The surface this nanobody covers is a stretch of beta strands and adjoining loops on a DUF2969 domain-containing protein from Ligilactobacillus, where hydrophobic side chains lie among charged and polar ones. All structures and binding changes here are computed predictions, not measurements.

Target sequence: MSKREKNIEILEVEKIVDNNTITELTTKDQEVIGRILQDGKRYIAELKNGETFRVSSQAEAMEILLREYHLHR

Starting nanobody: QLQLQESGPGLVKPSETLSLTCTVSGGSVDSFGRNWSWIRQPPGKGLEWIGHINAFGYTKYNPSLENRVTISVDTSKNQFSLKLSSVTAADTAVYYCARSSSDSRDPLDFDYRGQGTLVTVSS

Residues are numbered sequentially along each chain, without an antibody numbering scheme. At the start, the binder's CDR1 reaches from target Asp18 across the strands carrying Ile22, Arg35, Leu37 and Glu46. CDR2 lies by target Val32, Lys48 and Asn49, and CDR3 by target Gly50 and Thr52. Each trial makes a replacement in the baseline, meaning the best design so far.

## Trial 1: F56W

Q: Binder Phe56, in CDR2, rests against target Val32, Gly34, Arg35, Glu46, Leu47 and Lys48. Is F56W bad news for binding?

A: Yes, predicted binding suffers. Tryptophan keeps most of these neighbours but loses target Gly34 and Leu47, suggesting that the larger ring cannot settle as closely.

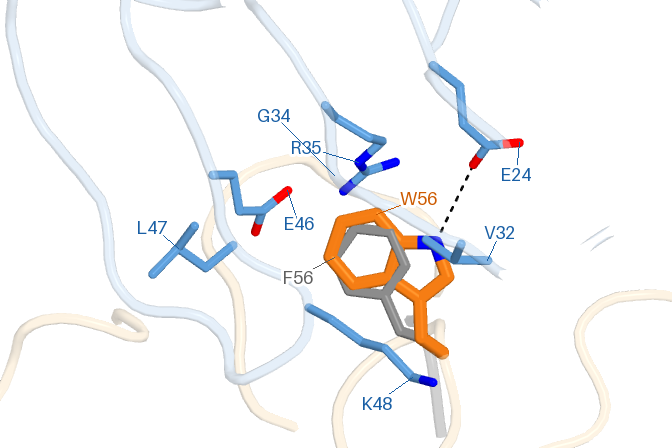
F56W, with the old side chain gray, the new one orange and target residues, including Val32, Gly34 and Leu47, blue. In every panel, a dashed line is a polar contact in that particular model; the text counts only contacts that most of the models share.

## Trial 2: G27A

Q: Binder Gly27, in CDR1, only grazes target Asp18. How should G27A rank against the baseline?

A: Above it in predicted binding, so G27A is carried forward. Alanine also just grazes Asp18, and the contacts do not explain the gain. It may help by restricting the loop's flexibility.

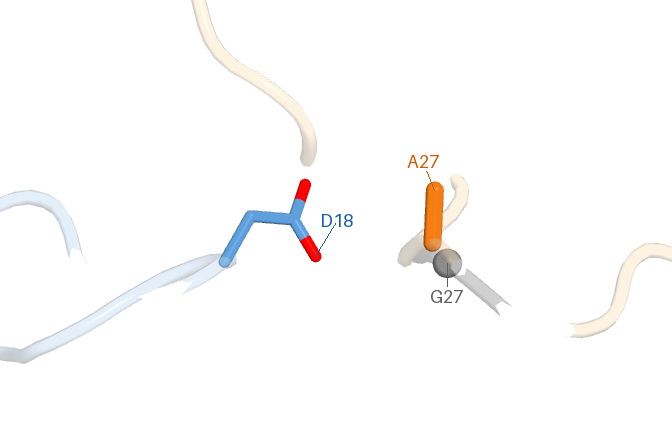
G27A beside target Asp18.

## Trial 3: Y58R

Q: Binder Tyr58, in CDR2, lies against target Asn49. Does Y58R retain, exceed or fall short of the baseline's binding?

A: It is predicted to fall short. Arginine gives up Asn49 and only brushes target Lys48. Losing the ring's flat contact surface probably matters, and a positive charge near lysine may add to the cost.

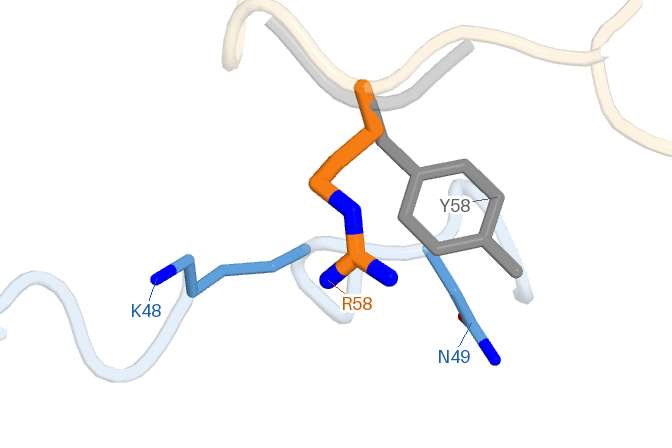
Y58R with target Lys48 and Asn49.

## Trial 4: F56Y

Q: Binder Phe56 sits among target Val32, Arg35, Glu46, Leu47 and Lys48. Does F56Y spell trouble for binding?

A: Yes, modelled binding drops. Tyrosine gains hydrogen bonds to target Arg35 and Glu46 but loses contact with Leu47. The new bonds may not repay the cost of stripping water from the hydroxyl and reseating the ring.

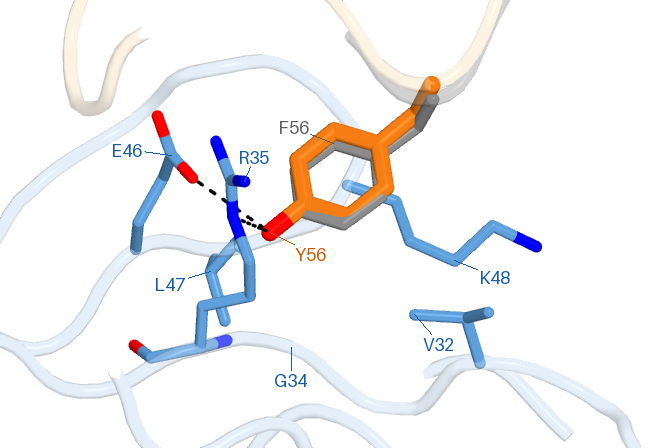
F56Y among target Val32, Arg35, Glu46 and Leu47.

## Trial 5: Y58K

Q: Y58K replaces the binder ring that meets target Asn49 with a flexible, charged chain. Where does it rank?

A: Below the baseline in computed binding. Lysine makes only glancing contact with target Lys48 and Asn49 and, like arginine, seems a poor substitute for the ring.

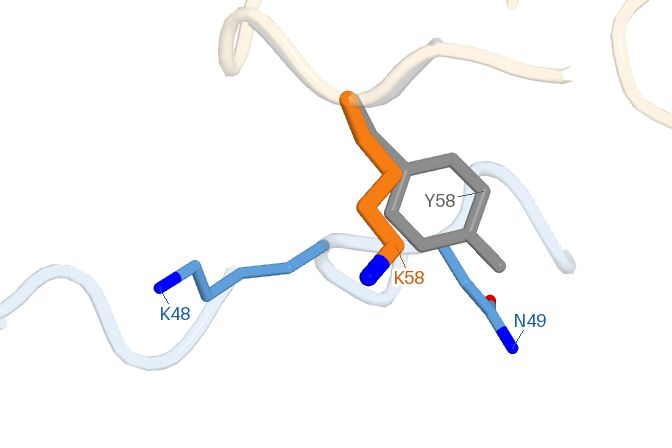
Y58K near target Lys48 and Asn49.

## Trial 6: N54Y

Q: Binder Asn54, in CDR2, hydrogen-bonds to the backbone of target Lys48. Does N54Y match, beat or trail the baseline?

A: It trails in predicted binding. Tyrosine leans on target Asn49 and Gly50, but the hydrogen bond is gone. Binder Phe56 also loses contact with target Glu46, and binder Ser102 loses its bond and packing with target Gly50. The bulky ring appears to disturb its neighbours.

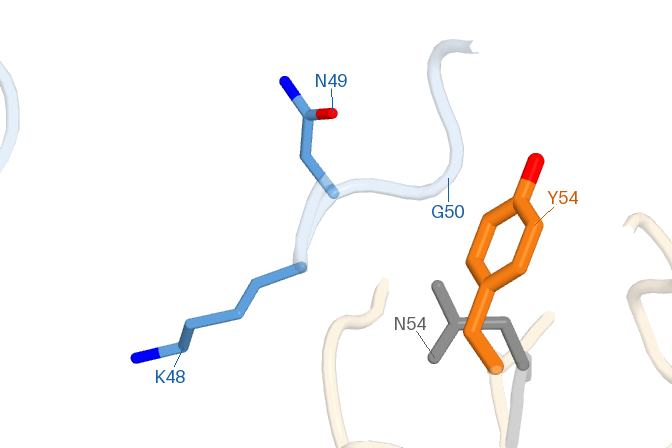
N54Y beside target Lys48, Asn49 and Gly50.

## Trial 7: N54S

Q: N54S puts a smaller polar residue where binder Asn54 bonds to the target's Lys48 backbone. Is that bad news?

A: Yes, predicted binding suffers badly. Serine only skims target Lys48, Asn49 and Gly50, and is probably too short to make the bond. Together with N54Y, this suggests that asparagine's particular reach matters.

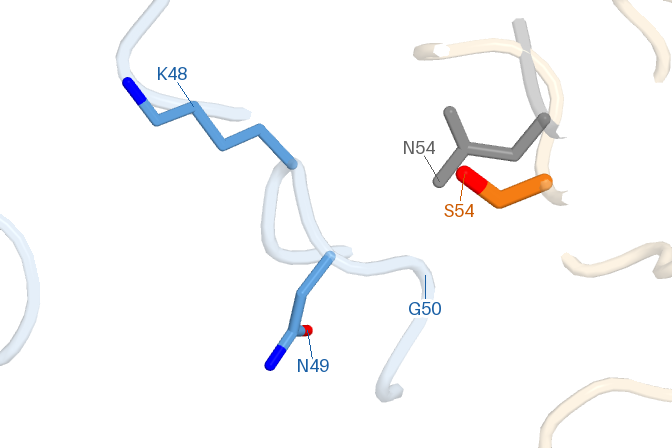
N54S with target Lys48, Asn49 and Gly50.

## Trial 8: F32Y

Q: Binder Phe32, in CDR1, nestles among target Ile22, Arg35, Ile36, Leu37, Ile44 and Glu46. How should F32Y be ranked?

A: Far below the baseline in predicted binding. Of those contacts, tyrosine keeps only Leu37 and Glu46. This largely hydrophobic patch probably has no place for a hydroxyl, which would push the ring out of position.

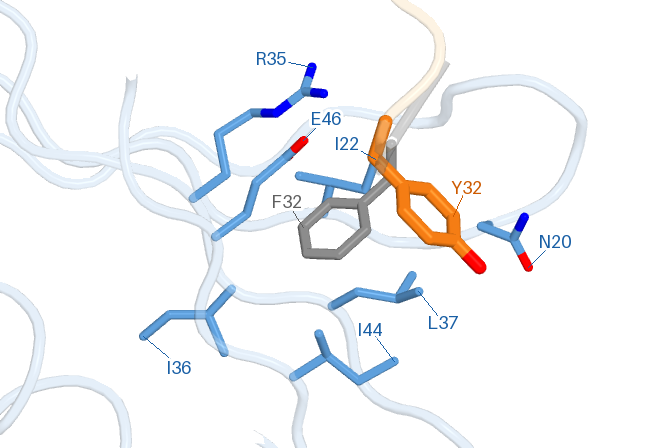
F32Y among target Ile22, Leu37, Ile44 and Glu46.

## Trial 9: S102Q

Q: Binder Ser102, in CDR3, touches target Gly50 and hydrogen-bonds to its backbone. Does S102Q retain, exceed or fall short of baseline binding?

A: It falls short in the prediction. Glutamine keeps both interactions and adds a hydrogen bond to target Glu46, so the contacts do not explain the loss. Holding a longer, flexible side chain still may cost more than the bond returns.

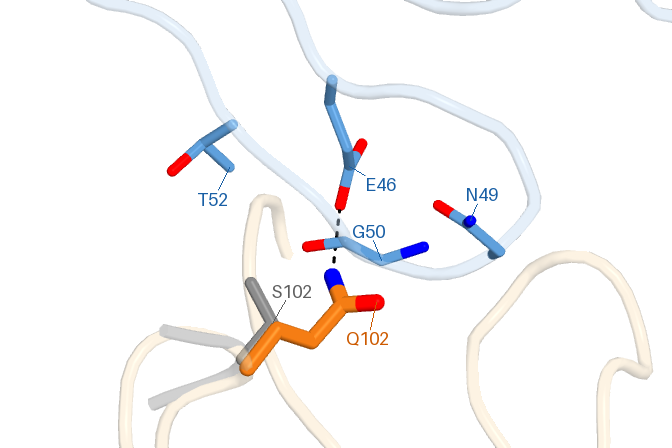
S102Q near target Glu46 and Gly50.

## Trial 10: F32M

Q: F32M puts a flexible hydrophobic chain where binder Phe32 covers the patch around target Ile22, Leu37 and Ile44. Does it hurt binding?

A: Yes, computed binding falls sharply. Methionine reaches all the same target residues, so the list of partners offers no explanation. A rigid, flat ring probably fills this space better.

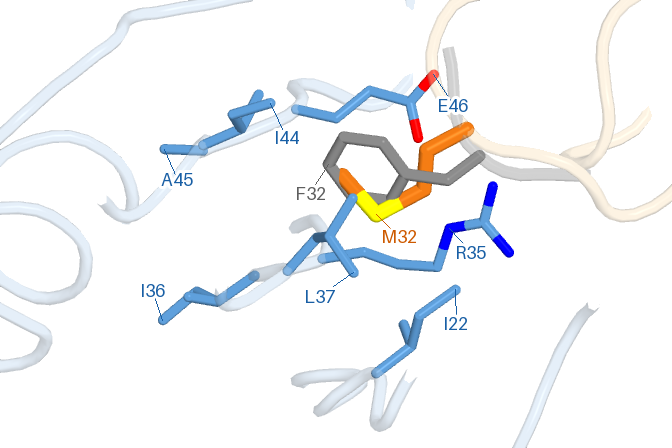
F32M against target Ile22, Ile36, Leu37 and Ile44.

## Trial 11: S28L

Q: Binder Ser28, in CDR1, hydrogen-bonds through its backbone to target Asp18. Where does S28L stand against the baseline?

A: Far below it in modelled binding. Leucine keeps the bond and adds packing against Asp18, leaving the drop unexplained by contacts. A bulky, greasy group may sit poorly beside the carboxylate or alter the loop's shape.

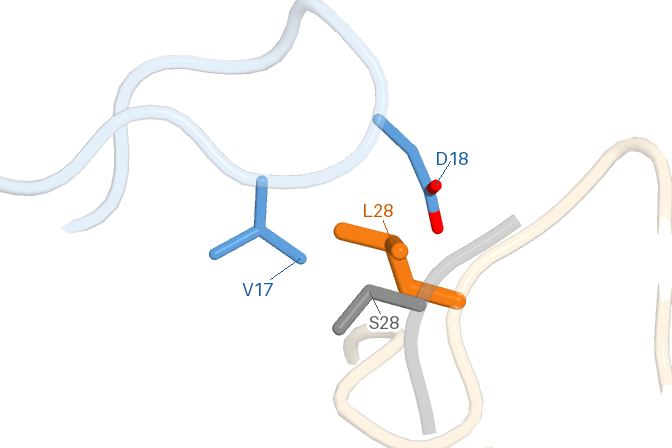
S28L beside target Val17 and Asp18.

## Trial 12: Y58L

Q: Y58L puts an uncharged, branched side chain where binder Tyr58 meets target Asn49. Does it match, beat or trail the baseline?

A: Its predicted binding trails. Leucine loses Asn49 and scarcely reaches target Lys48. Arginine, lysine and leucine all lose ground here, so the missing tyrosine contact is a likelier common cause than charge.

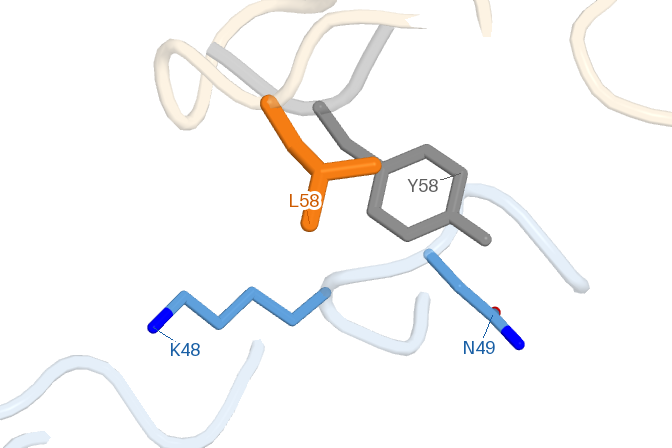
Y58L with target Lys48 and Asn49.

## Trial 13: A27K

Q: Binder Ala27 makes only faint contact with target Asp18. Is A27K bad news for binding?

A: No, the news is neutral: predicted binding is about the same, and Ala27 stays. Lysine lies against Asp18 without forming a salt bridge, which suggests room for a longer side chain but little reward for it.

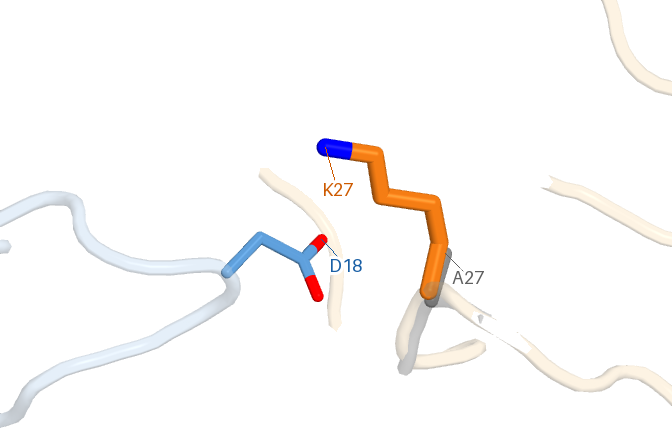
A27K next to target Asp18.

## Trial 14: D103G

Q: In the baseline, binder Asp103 of CDR3 just brushes target Thr52 and Arg54. How should D103G be ranked?

A: Level with the baseline in computed binding, so Asp103 is kept. Glycine has no steady contact with the target, implying that the aspartate contributes little overall.

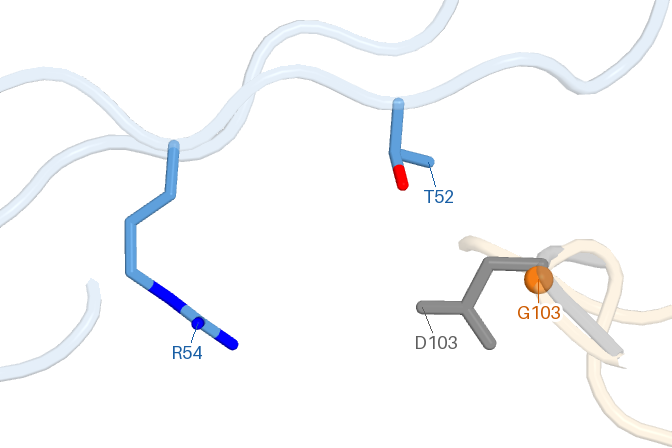
D103G near target Thr52 and Arg54.

## Trial 15: R34N

Q: Binder Arg34, in CDR1, has only marginal contact with target Glu46. Does R34N retain, exceed or fall short of baseline binding?

A: It is predicted to fall far short. Asparagine touches Glu46 just as lightly, but binder Ser31 loses its hydrogen bond to target Asp18. Arg34 may therefore act indirectly, by supporting the shape of CDR1.

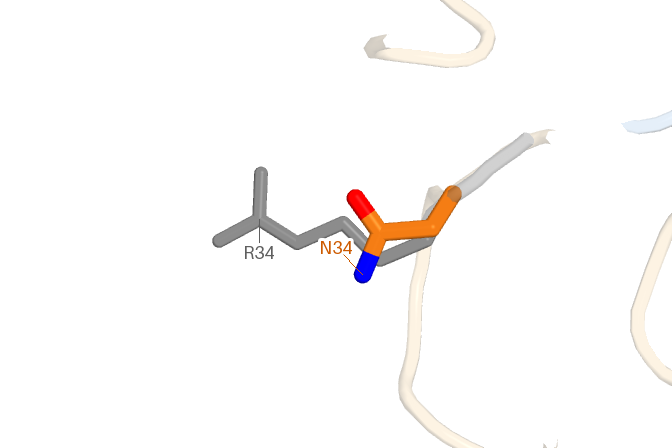
R34N, with no target residue close enough to be drawn.

## Trial 16: D30N

Q: Binder Asp30, in CDR1, hydrogen-bonds through its backbone to target Arg35. Does D30N spell trouble for binding?

A: No, good news: predicted binding rises, and D30N joins G27A in the baseline. Asparagine keeps the same bond, so the contacts do not account for the gain. Asp30's salt bridges to target Lys15 and Arg35 in the starting model are already absent before this replacement. An unpaired charge may be costlier at the interface than a neutral amide.

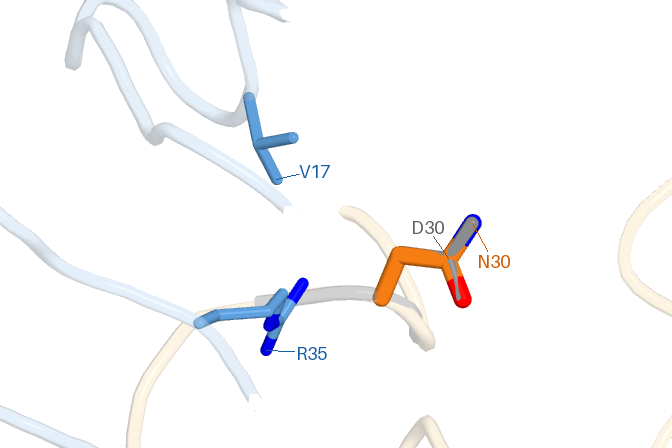
D30N beside target Val17 and Arg35.

## Trial 17: F56R

Q: Binder Phe56 contacts target Val32, Gly34, Arg35, Glu46, Leu47 and Lys48. Where does F56R rank against the new baseline?

A: Far below it in predicted binding. Arginine forms a salt bridge with target Glu46 but presses against the like-charged Arg35, and the binder shifts. Binder Asn35, Ser101 and Ser102 gain contacts with target Thr52, Arg54 and Ile44, respectively. Meanwhile, binder Ser28 and Ser31 lose their bonds to target Asp18, and binder Asn30 loses its bond to target Arg35. Repulsion and the missing ring probably both contribute.

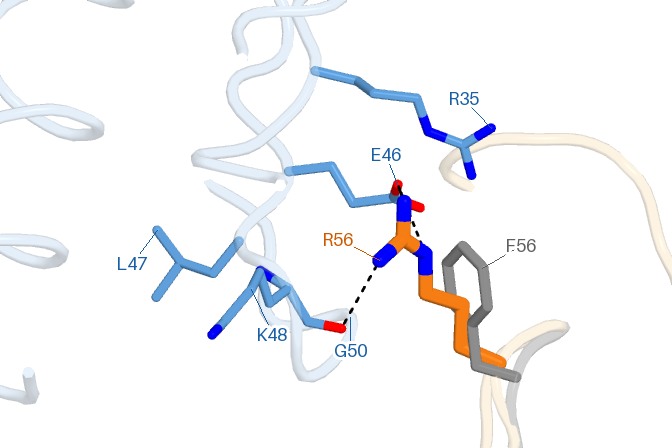
F56R, with the old binder laid onto the new pose, near target Arg35 and Glu46.

## What this target wants

The best design overall carries G27A/D30N. It is predicted to bind better than the start, with moderate confidence in the modelled interface.

Final sequence: QLQLQESGPGLVKPSETLSLTCTVSGASVNSFGRNWSWIRQPPGKGLEWIGHINAFGYTKYNPSLENRVTISVDTSKNQFSLKLSSVTAADTAVYYCARSSSDSRDPLDFDYRGQGTLVTVSS

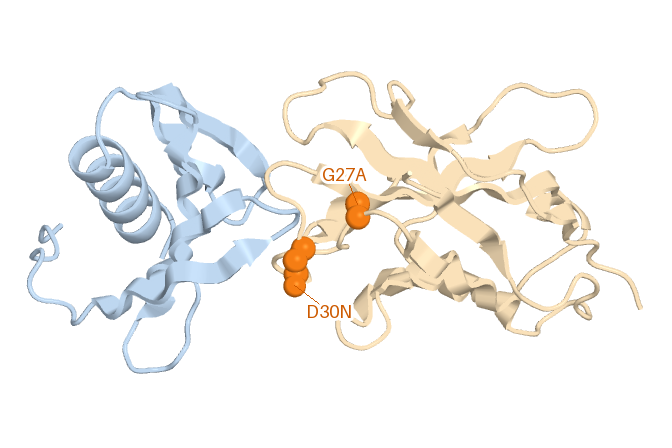
The whole final complex, with the target pale blue, the binder pale orange and the side chains changed by G27A/D30N as orange spheres.

The predictions favor phenylalanine at binder positions 32 and 56, the former on the patch around target Ile22, Leu37 and Ile44, the latter beside target Val32 and Leu47. Even an added hydroxyl is disfavored at both. Nearby, they favor binder Asn54 for its bond to the target's Lys48 backbone, binder Tyr58 against target Asn49, and a compact binder Ser102 at target Gly50.

In the binder's CDR1, which hydrogen-bonds to target Asp18, Arg35 and Glu46, the predictions favor keeping Ser28 and Arg34, with neutral asparagine at 30 and alanine at 27, where lysine does about as well. Binder position 103 appears tolerant of glycine, although in the final model Asp103 bonds to target Thr52 and forms a salt bridge with target Arg54.

The predictions argue against extra bulk at binder positions 28, 54 and 102, against swapping the interface rings for non-aromatic chains, and against a positive charge at binder position 56, next to target Arg35. Added contacts alone are a poor guide: several replacements gain one and lose predicted binding, while both improvements are small changes in CDR1 that leave the residue's contacts as they were.